The starting design was a 120-residue nanobody (VHH) set against the thiamine biosynthesis protein ThiS from Shewanella, with its CDRs and part of its framework covering the target's strands and adjoining loops. Every structure and binding effect described here was predicted by computation, and none was measured.

Target sequence: MYKGNDSIAISINDESKQVAINSSVQSVIEMYAEVRGVDIQGIAIALNGEVLPRVRWQTVSCLADDKLEIFSVVAGG

Starting nanobody: QVQLVESGGGMVQPGGSLRLSCAASGFTFSDYFMSWVRRAPGKGPEWVSVISKKGRSSSYADSVEGRFTISRDNAKNTLYLQMNSLKPEDTALYYCARLDKLGENGYAYWGQGTQVTVSS

Predicted structure:
Amino acid sequence: MYKGNDSIAISINDESKQVAINSSVQSVIEMYAEVRGVDIQGIAIALNGEVLPRVRWQTVSCLADDKLEIFSVVAGG
Amino acid sequence: QVQLVESGGGMVQPGGSLRLSCAASGFTFSDYFMSWVRRAPGKGPEWVSVISKKGRSSSYADSVEGRFTISRDNAKNTLYLQMNSLKPEDTALYYCARLDKLGENGYAYWGQGTQVTVSS
């Protein structure tokens, strides 16, 4: 069992969140979208100030203190 | 007042190219991620592309990857979309959007759109 190092803190839209160590960006985004009822096809992601292309979501792992920004790109504005 | 004004649309044959522009005013352009969104006839809005504040990173919908290129010129407060190898399914009203951090919605402002029509 992993002892005392099972999660890391990251920032999602300026809010601190605990995610499992070695979580992919994809898994974090799926969790976020499910909780908020947002269609994952309608979002875009920045990691530490730079756009993260969808093809990279599964292969990039979150690190402690990463800053994730989630944008809805489908809006009624 | 935030304003976004799209231009550069038009009629083009399949395989053709167009370059869209979006003139931004009323806000500090370089502080925002920017996006292109399109709305095809009878369909809801579809994300096309997004670009970071300095223009160093971008992402595209699968349907346009490899054919479209988003760019920005922060000195001119202008966002661009270079569209190559256009297909009839690219026919849509194209909107420029300023992205805010998620709040009530993902966009604070849209422009009026510029029409792109791809047909034989």
């Amino acid at each position: 069992m992993y002892k005392g190092n099972d999660s890391i803190a990251i920032s999602i839209n300026d809010e601190s969140k605990q995610v499992a160590i070695n979580s992919s960006v994809q898994s974090v985004i799926e969790m976020y979208a499910e909780v908020r009822g947002v269609d994952i096809q309608g979002i875009a992601i920045a990691l530490n100030g730079e756009v993260l292309p969808r093809v990279r979501w599964q292969t990039v792992s979150c690190l402690a203190d990463d800053k994730l920004e989630i944008f809805s790109v489908v809006a009624g504005g | 007042q935030v304003q976004l004004v799209e231009s550069g649309g038009g009629m083009v044959q399949p395989g053709g190219s167009l370059r869209l522009s979006c003139a931004a005013s009323g806000f500090t352009f370089s502080d925002y991620f920017m996006s292109w969104v399109r709305r095809a006839p009878g369909k809801g809005p579809e994300w096309v592309s997004v670009i970071s504040k300095k223009g160093r990173s971008s992402s595209y919908a699968d349907s346009v990857e490899g054919r479209f290129t988003i760019s920005r010129d922060n000195a001119k407060n202008t966002l661009y979309l270079q569209m190559n190898s256009l297909k009839p399914e690219d026919t849509a009203l194209y909107y420029c959007a300023r992205l805010d951090k998620l709040g009530e919605n993902g966009y604070a402002y849209w422009g009026q759109g510029t029409q792109v029509t791809v047909s034989s």

Numbering is sequential along each chain and follows no antibody scheme. The binder's Phe33, Val50 and Leu99 covered a hydrophobic patch formed by target Ala44, Ala46, Val51 and Phe71. In CDR2, Ser52 and Ser57 hydrogen-bonded to target Glu50. In CDR3, Lys101 formed a salt bridge with target Asp14, and Leu102 rested on target Tyr32 and Ile70. Framework Trp47 lay against target Arg54 and Val73.

## Step 1: S59R

S59R, in CDR2, was predicted to weaken binding, so the starting design remained the parent sequence, the best so far. Ser59 had rested against target Pro53. With arginine the nanobody could not be placed reliably, leaving no new contacts to explain the loss.

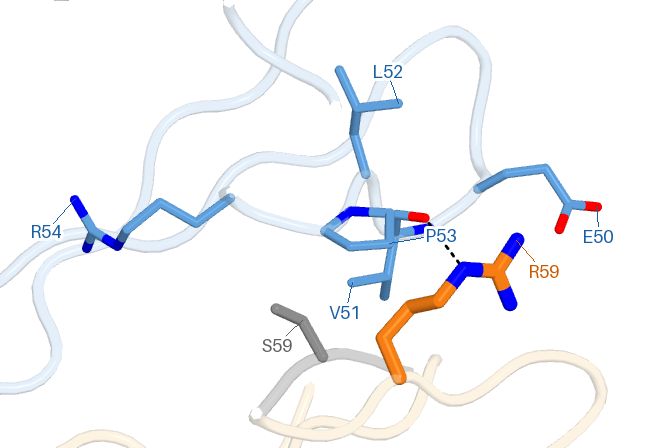
S59R with target Glu50, Val51, Leu52, Pro53 and Arg54; close-ups show the old side chain in gray, the new in orange and target residues in blue. In every panel, a dashed line is a polar contact in that particular model; some don't hold up in repeat predictions, and the text doesn't count them.

## Step 2: V50M

V50M, in CDR2, was superior by the score and entered the parent sequence. Valine had touched target Ala44 and Val51; methionine kept those contacts and also reached Phe71. Its longer, flexible side chain probably covered the hydrophobic patch more fully.

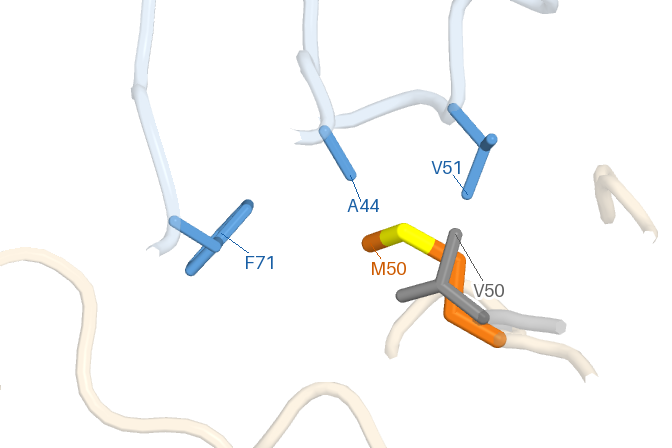
V50M with target Ala44, Val51 and Phe71.

## Step 3: L102I

The CDR3 substitution L102I left predicted binding about the same and was not kept. In this parent, Leu102 only grazed target Asn13. Isoleucine lay against target Ile70, Phe71 and Ser72, and its backbone hydrogen-bonded to Asn13 and Ile70. The added contacts brought no clear benefit.

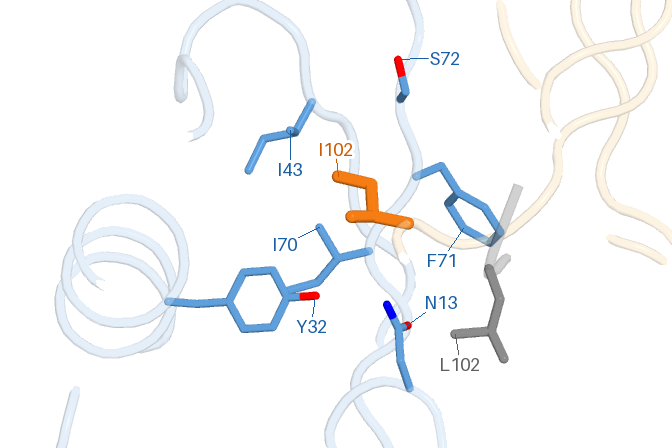
L102I with target Asn13, Tyr32, Ile43, Ile70, Phe71 and Ser72.

## Step 4: S52G and G106S

Together, S52G in CDR2 and G106S in CDR3 were predicted to strengthen binding, and both were carried forward. Position 52 gave up its hydrogen bond to target Glu50 and, as glycine, just brushed Val51. Gly106 had scarcely met target Ser72, whereas serine hydrogen-bonded to that residue's backbone and leaned on Phe71.

The nanobody shifted, bringing its Trp47 onto target Ala44 and Arg54 and breaking the salt bridge from its Lys101 to target Asp14. Better pairing with the target strand may explain the gain, but neither substitution was tested alone.

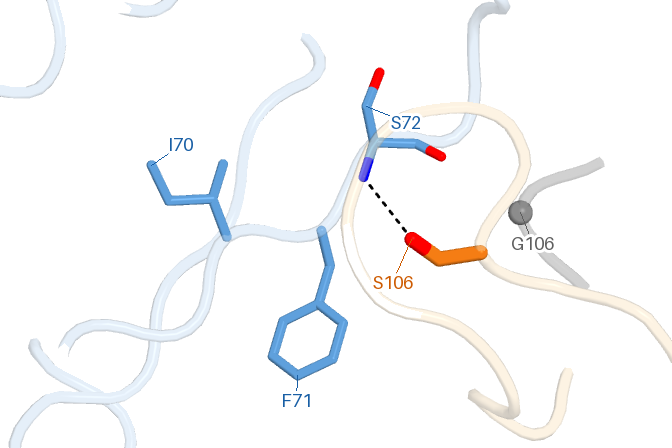
G106S with target Ile70, Phe71 and Ser72.

## Step 5: S57I and S58E

The CDR2 pair S57I and S58E made the design far less likely to bind, by the model, and was dropped. Ser57 had hydrogen-bonded to target Glu50 and the backbone of Val51. Isoleucine, lacking a hydroxyl, merely lay against those residues and Pro53. Position 58 stayed at the fringe of the interface as the pose moved. The lost hydrogen bonds are a plausible cause, though the new negative charge may have contributed.

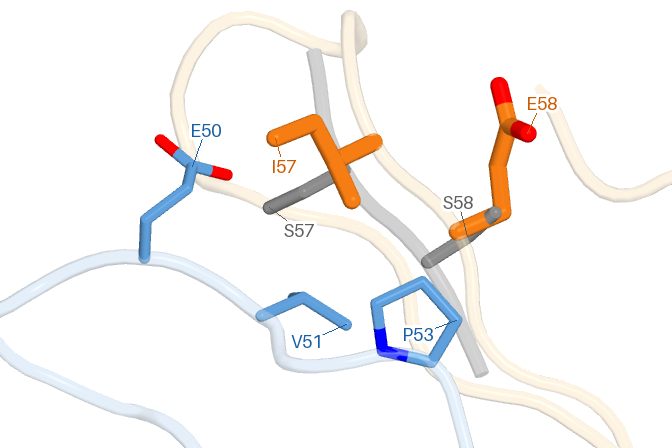
S57I and S58E with target Glu50, Val51 and Pro53.

## Step 6: S59E and N105T

Combining S59E in CDR2 with N105T in CDR3 proved far inferior by the score, and the parent sequence stood. Glu59 preserved the hydrogen bond that Ser59 now made to the backbone of target Arg54, and added contact with Pro53. Asn105 had paired backbone to backbone with target Ser72, but threonine found no stable partner. The pose shifted, and binder Trp47 left target Ala44 and Arg54. Either substitution could have been responsible.

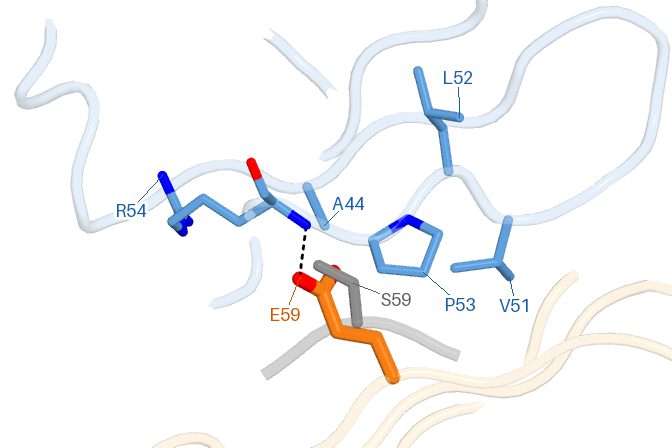
S59E with target Ala44, Val51, Leu52, Pro53 and Arg54.

## Step 7: L102D

L102D was predicted to weaken binding and was rejected. Leucine had by now settled against target Asn13, Glu69 and Phe71, while aspartate held no consistent contact. The neighboring binder Gly103 also lost its backbone hydrogen bond to target Ile70. Repulsion from target Glu69 may have pushed this stretch of CDR3 away.

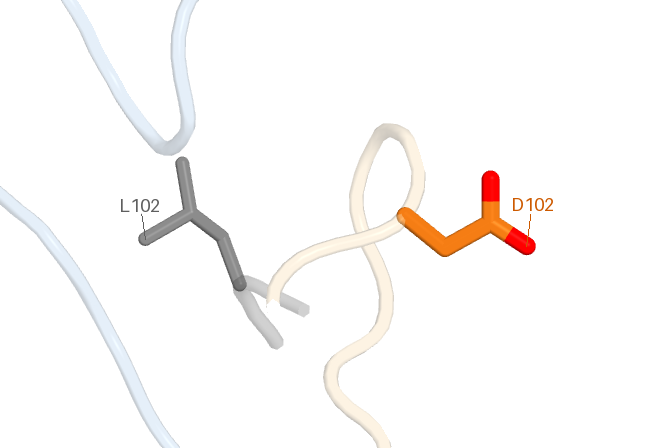
L102D, with the old binder overlaid on the new pose and no target residue near enough to draw.

## Step 8: S59I

By the model, S59I left the nanobody much less likely to bind, so serine stayed. Isoleucine exchanged the hydrogen bond to the backbone of target Arg54 for nonpolar contact with Val51 and Pro53. The binder moved, and its Trp47 and Met50 both lost target Ala44. With arginine also unfavorable, and glutamate part of a losing pair, this CDR2 site seemed to suit a small polar residue.

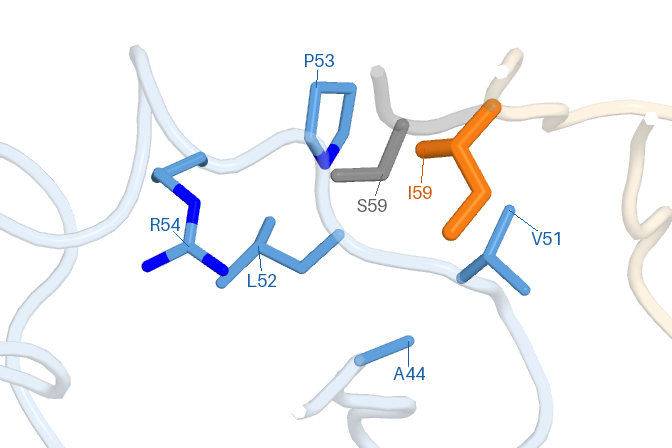
S59I with target Ala44, Val51, Leu52, Pro53 and Arg54.

## Step 9: M50V

The reversion M50V was inferior by the score, and methionine was retained. Valine still met target Ala44 and Val51 but no longer reached Ile45 or Phe71, and the pose changed. This supported the inference from step 2 that reach across the hydrophobic patch mattered.

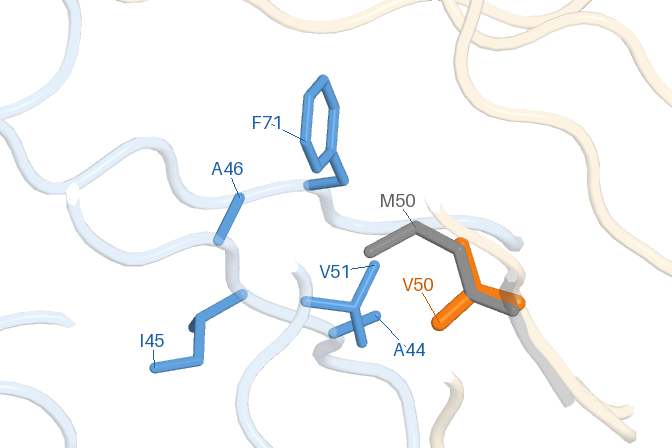
M50V with target Ala44, Ile45, Ala46, Val51 and Phe71.

## Step 10: L102G

L102G was predicted to strengthen binding greatly and joined the parent sequence. Leucine had pressed against target Asn13, Glu69 and Phe71, whereas glycine only skimmed Asn13, Ile70 and Phe71. Contacts were lost elsewhere too, including a backbone hydrogen bond between binder Gly103 and target Ser72, so the contacts do not explain the gain. Glycine may have allowed CDR3 a less strained backbone shape than leucine, isoleucine or aspartate could.

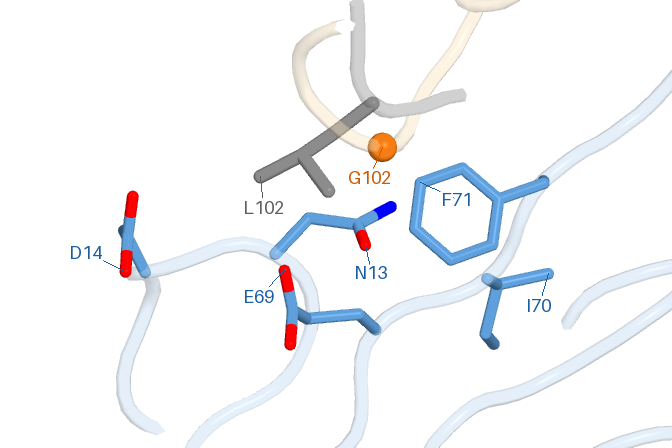
L102G with target Asn13, Asp14, Glu69, Ile70 and Phe71.

## Step 11: I51V and G102H

With I51V in CDR2 and G102H in CDR3, the design was far inferior by the score, and neither was kept. Binder position 51 remained in marginal contact with the target's Val51. Histidine lost even the light contacts of Gly102, and the salt bridge between framework Asp62 and target Arg54 disappeared. A preference for glycine at 102 would fit, although I51V cannot be excluded as a cause.

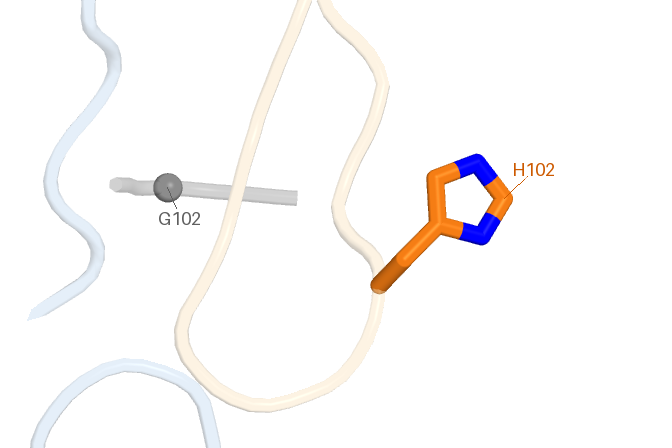
G102H, with the old binder overlaid on the new pose and no target residue within drawing range.

## Step 12: S58T

S58T left the design about as likely to bind, by the model, and the parent sequence was unchanged. Serine and threonine alike only brushed target Val51 and Pro53, so an extra methyl group on this edge of CDR2 probably had little to act on.

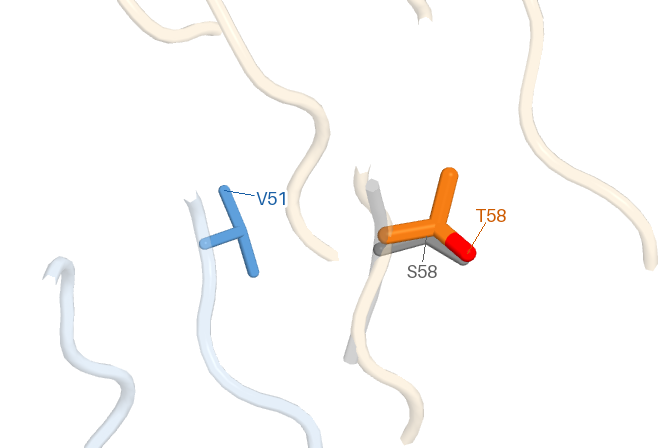
S58T with target Val51.

## Step 13: G103R

Predicted binding weakened with G103R, in CDR3, and the substitution was discarded. Glycine had made a main-chain hydrogen bond with target Ile70. Arginine lost it and formed no lasting contact in return, perhaps because a side chain kept the loop from approaching the strand.

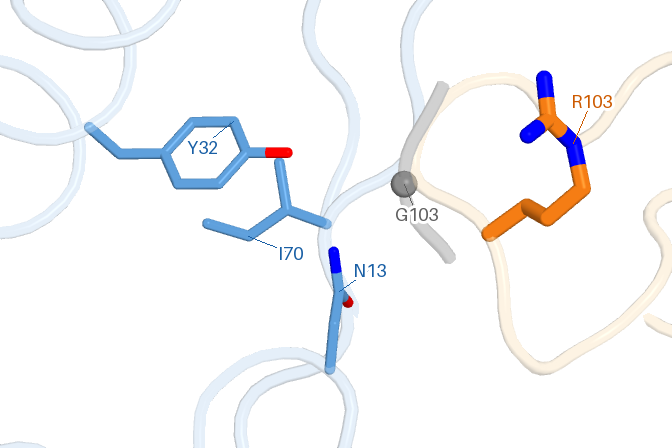
G103R with target Asn13, Tyr32 and Ile70.

## Step 14: G103L

G103L was inferior by the score, so Gly103 remained. Leucine also lost the backbone bond to target Ile70 without finding another partner. That charged and hydrophobic replacements behaved alike suggested a need for glycine's small size or backbone freedom.

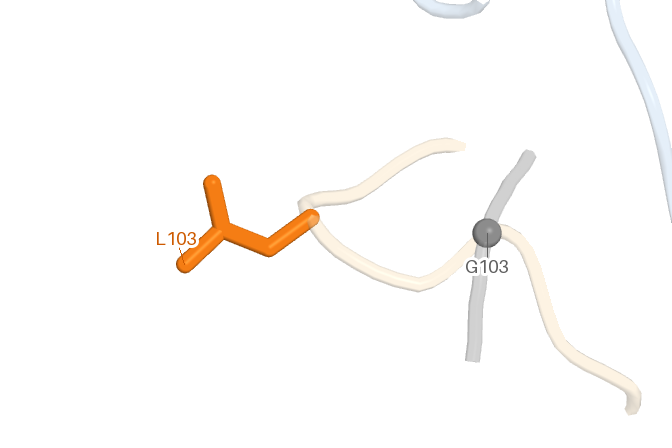
G103L, with the old binder superimposed on the new pose and no target residue close enough to show.

## Step 15: R56L

R56L, in CDR2, made little difference to the score and was not adopted. Arginine had formed a salt bridge with target Glu50, while leucine made no persistent contact. The bridge apparently added little, as can happen when water competes for both charges.

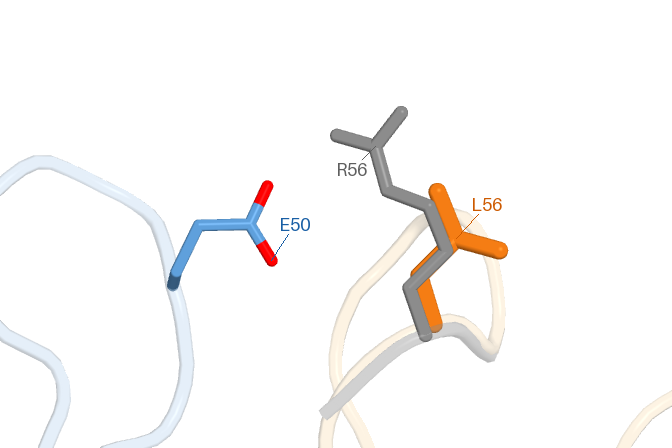
R56L with target Glu50.

## Step 16: G52F and S57L

G52F and S57L, both in CDR2, were predicted to weaken binding sharply and were set aside. Gly52 had lightly touched target Val51, and Ser57 had hydrogen-bonded to target Glu50 and the Val51 backbone. No dependable pose emerged for the variant, so added bulk and the missing hydroxyl remained only possible explanations.

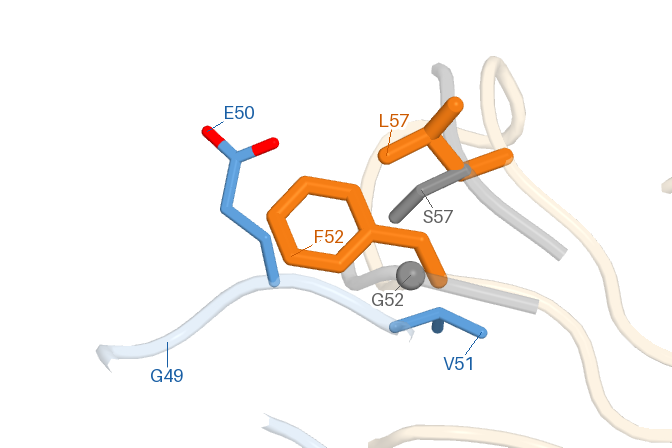
G52F and S57L with target Gly49, Glu50 and Val51.

## Step 17: F33Y and G52F

Pairing F33Y in CDR1 with G52F made binding far less likely, by the model, and the parent sequence was retained. Tyrosine kept phenylalanine's contacts with target Ala46, Val51 and Phe71, and added hydrogen bonds to Glu69 and the Gly49 backbone. Phe52 lay against target Gly49 and Glu50, where glycine had only grazed Val51. These contacts do not account for the loss. G52F appeared in this pair and the previous one, which cast suspicion on bulk at 52 without isolating it.

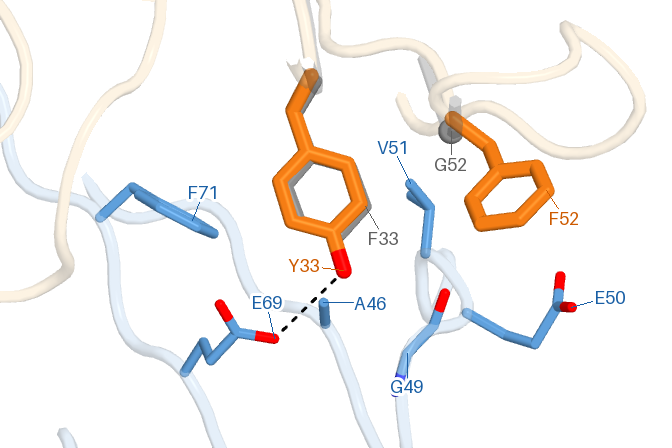
F33Y and G52F with target Ala46, Gly49, Glu50, Val51, Glu69 and Phe71.

## The best design and what the predictions favored

The best design came from step 10 and carried V50M, S52G, L102G and G106S. It was far superior to the start by the score, although its interface was predicted with only moderate confidence.

Final nanobody: QVQLVESGGGMVQPGGSLRLSCAASGFTFSDYFMSWVRRAPGKGPEWVSMIGKKGRSSSYADSVEGRFTISRDNAKNTLYLQMNSLKPEDTALYYCARLDKGGENSYAYWGQGTQVTVSS

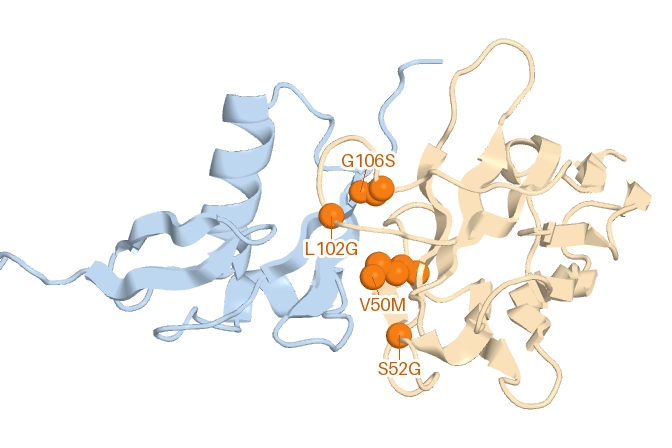
The whole final complex, with the target in pale blue, the binder in pale orange and side chains that differ from the start as orange spheres.

The predictions favored hydrophobic cover over target Ala44, Ala46, Val51 and Phe71, supplied by binder Phe33, Trp47, Met50 and Leu99, with methionine preferred to the shorter valine at 50. Around this core they favored small residues: Ser57 and Ser59 bonding to the backbone of target Val51 and Arg54, Gly103 pairing with target Ile70, and glycine at 102. Binder Gly52 and Ser106 were supported only as a pair.

Binder Arg56, Asp62 and Glu104 formed salt bridges with target Glu50, Arg54 and Arg36, respectively, but only Arg56 was tested, and it appeared dispensable. The changes to avoid were larger side chains at binder positions 59 and 103, aspartate at 102 and, on the weaker evidence of paired substitutions, bulk at 52 and 57 or histidine at 102.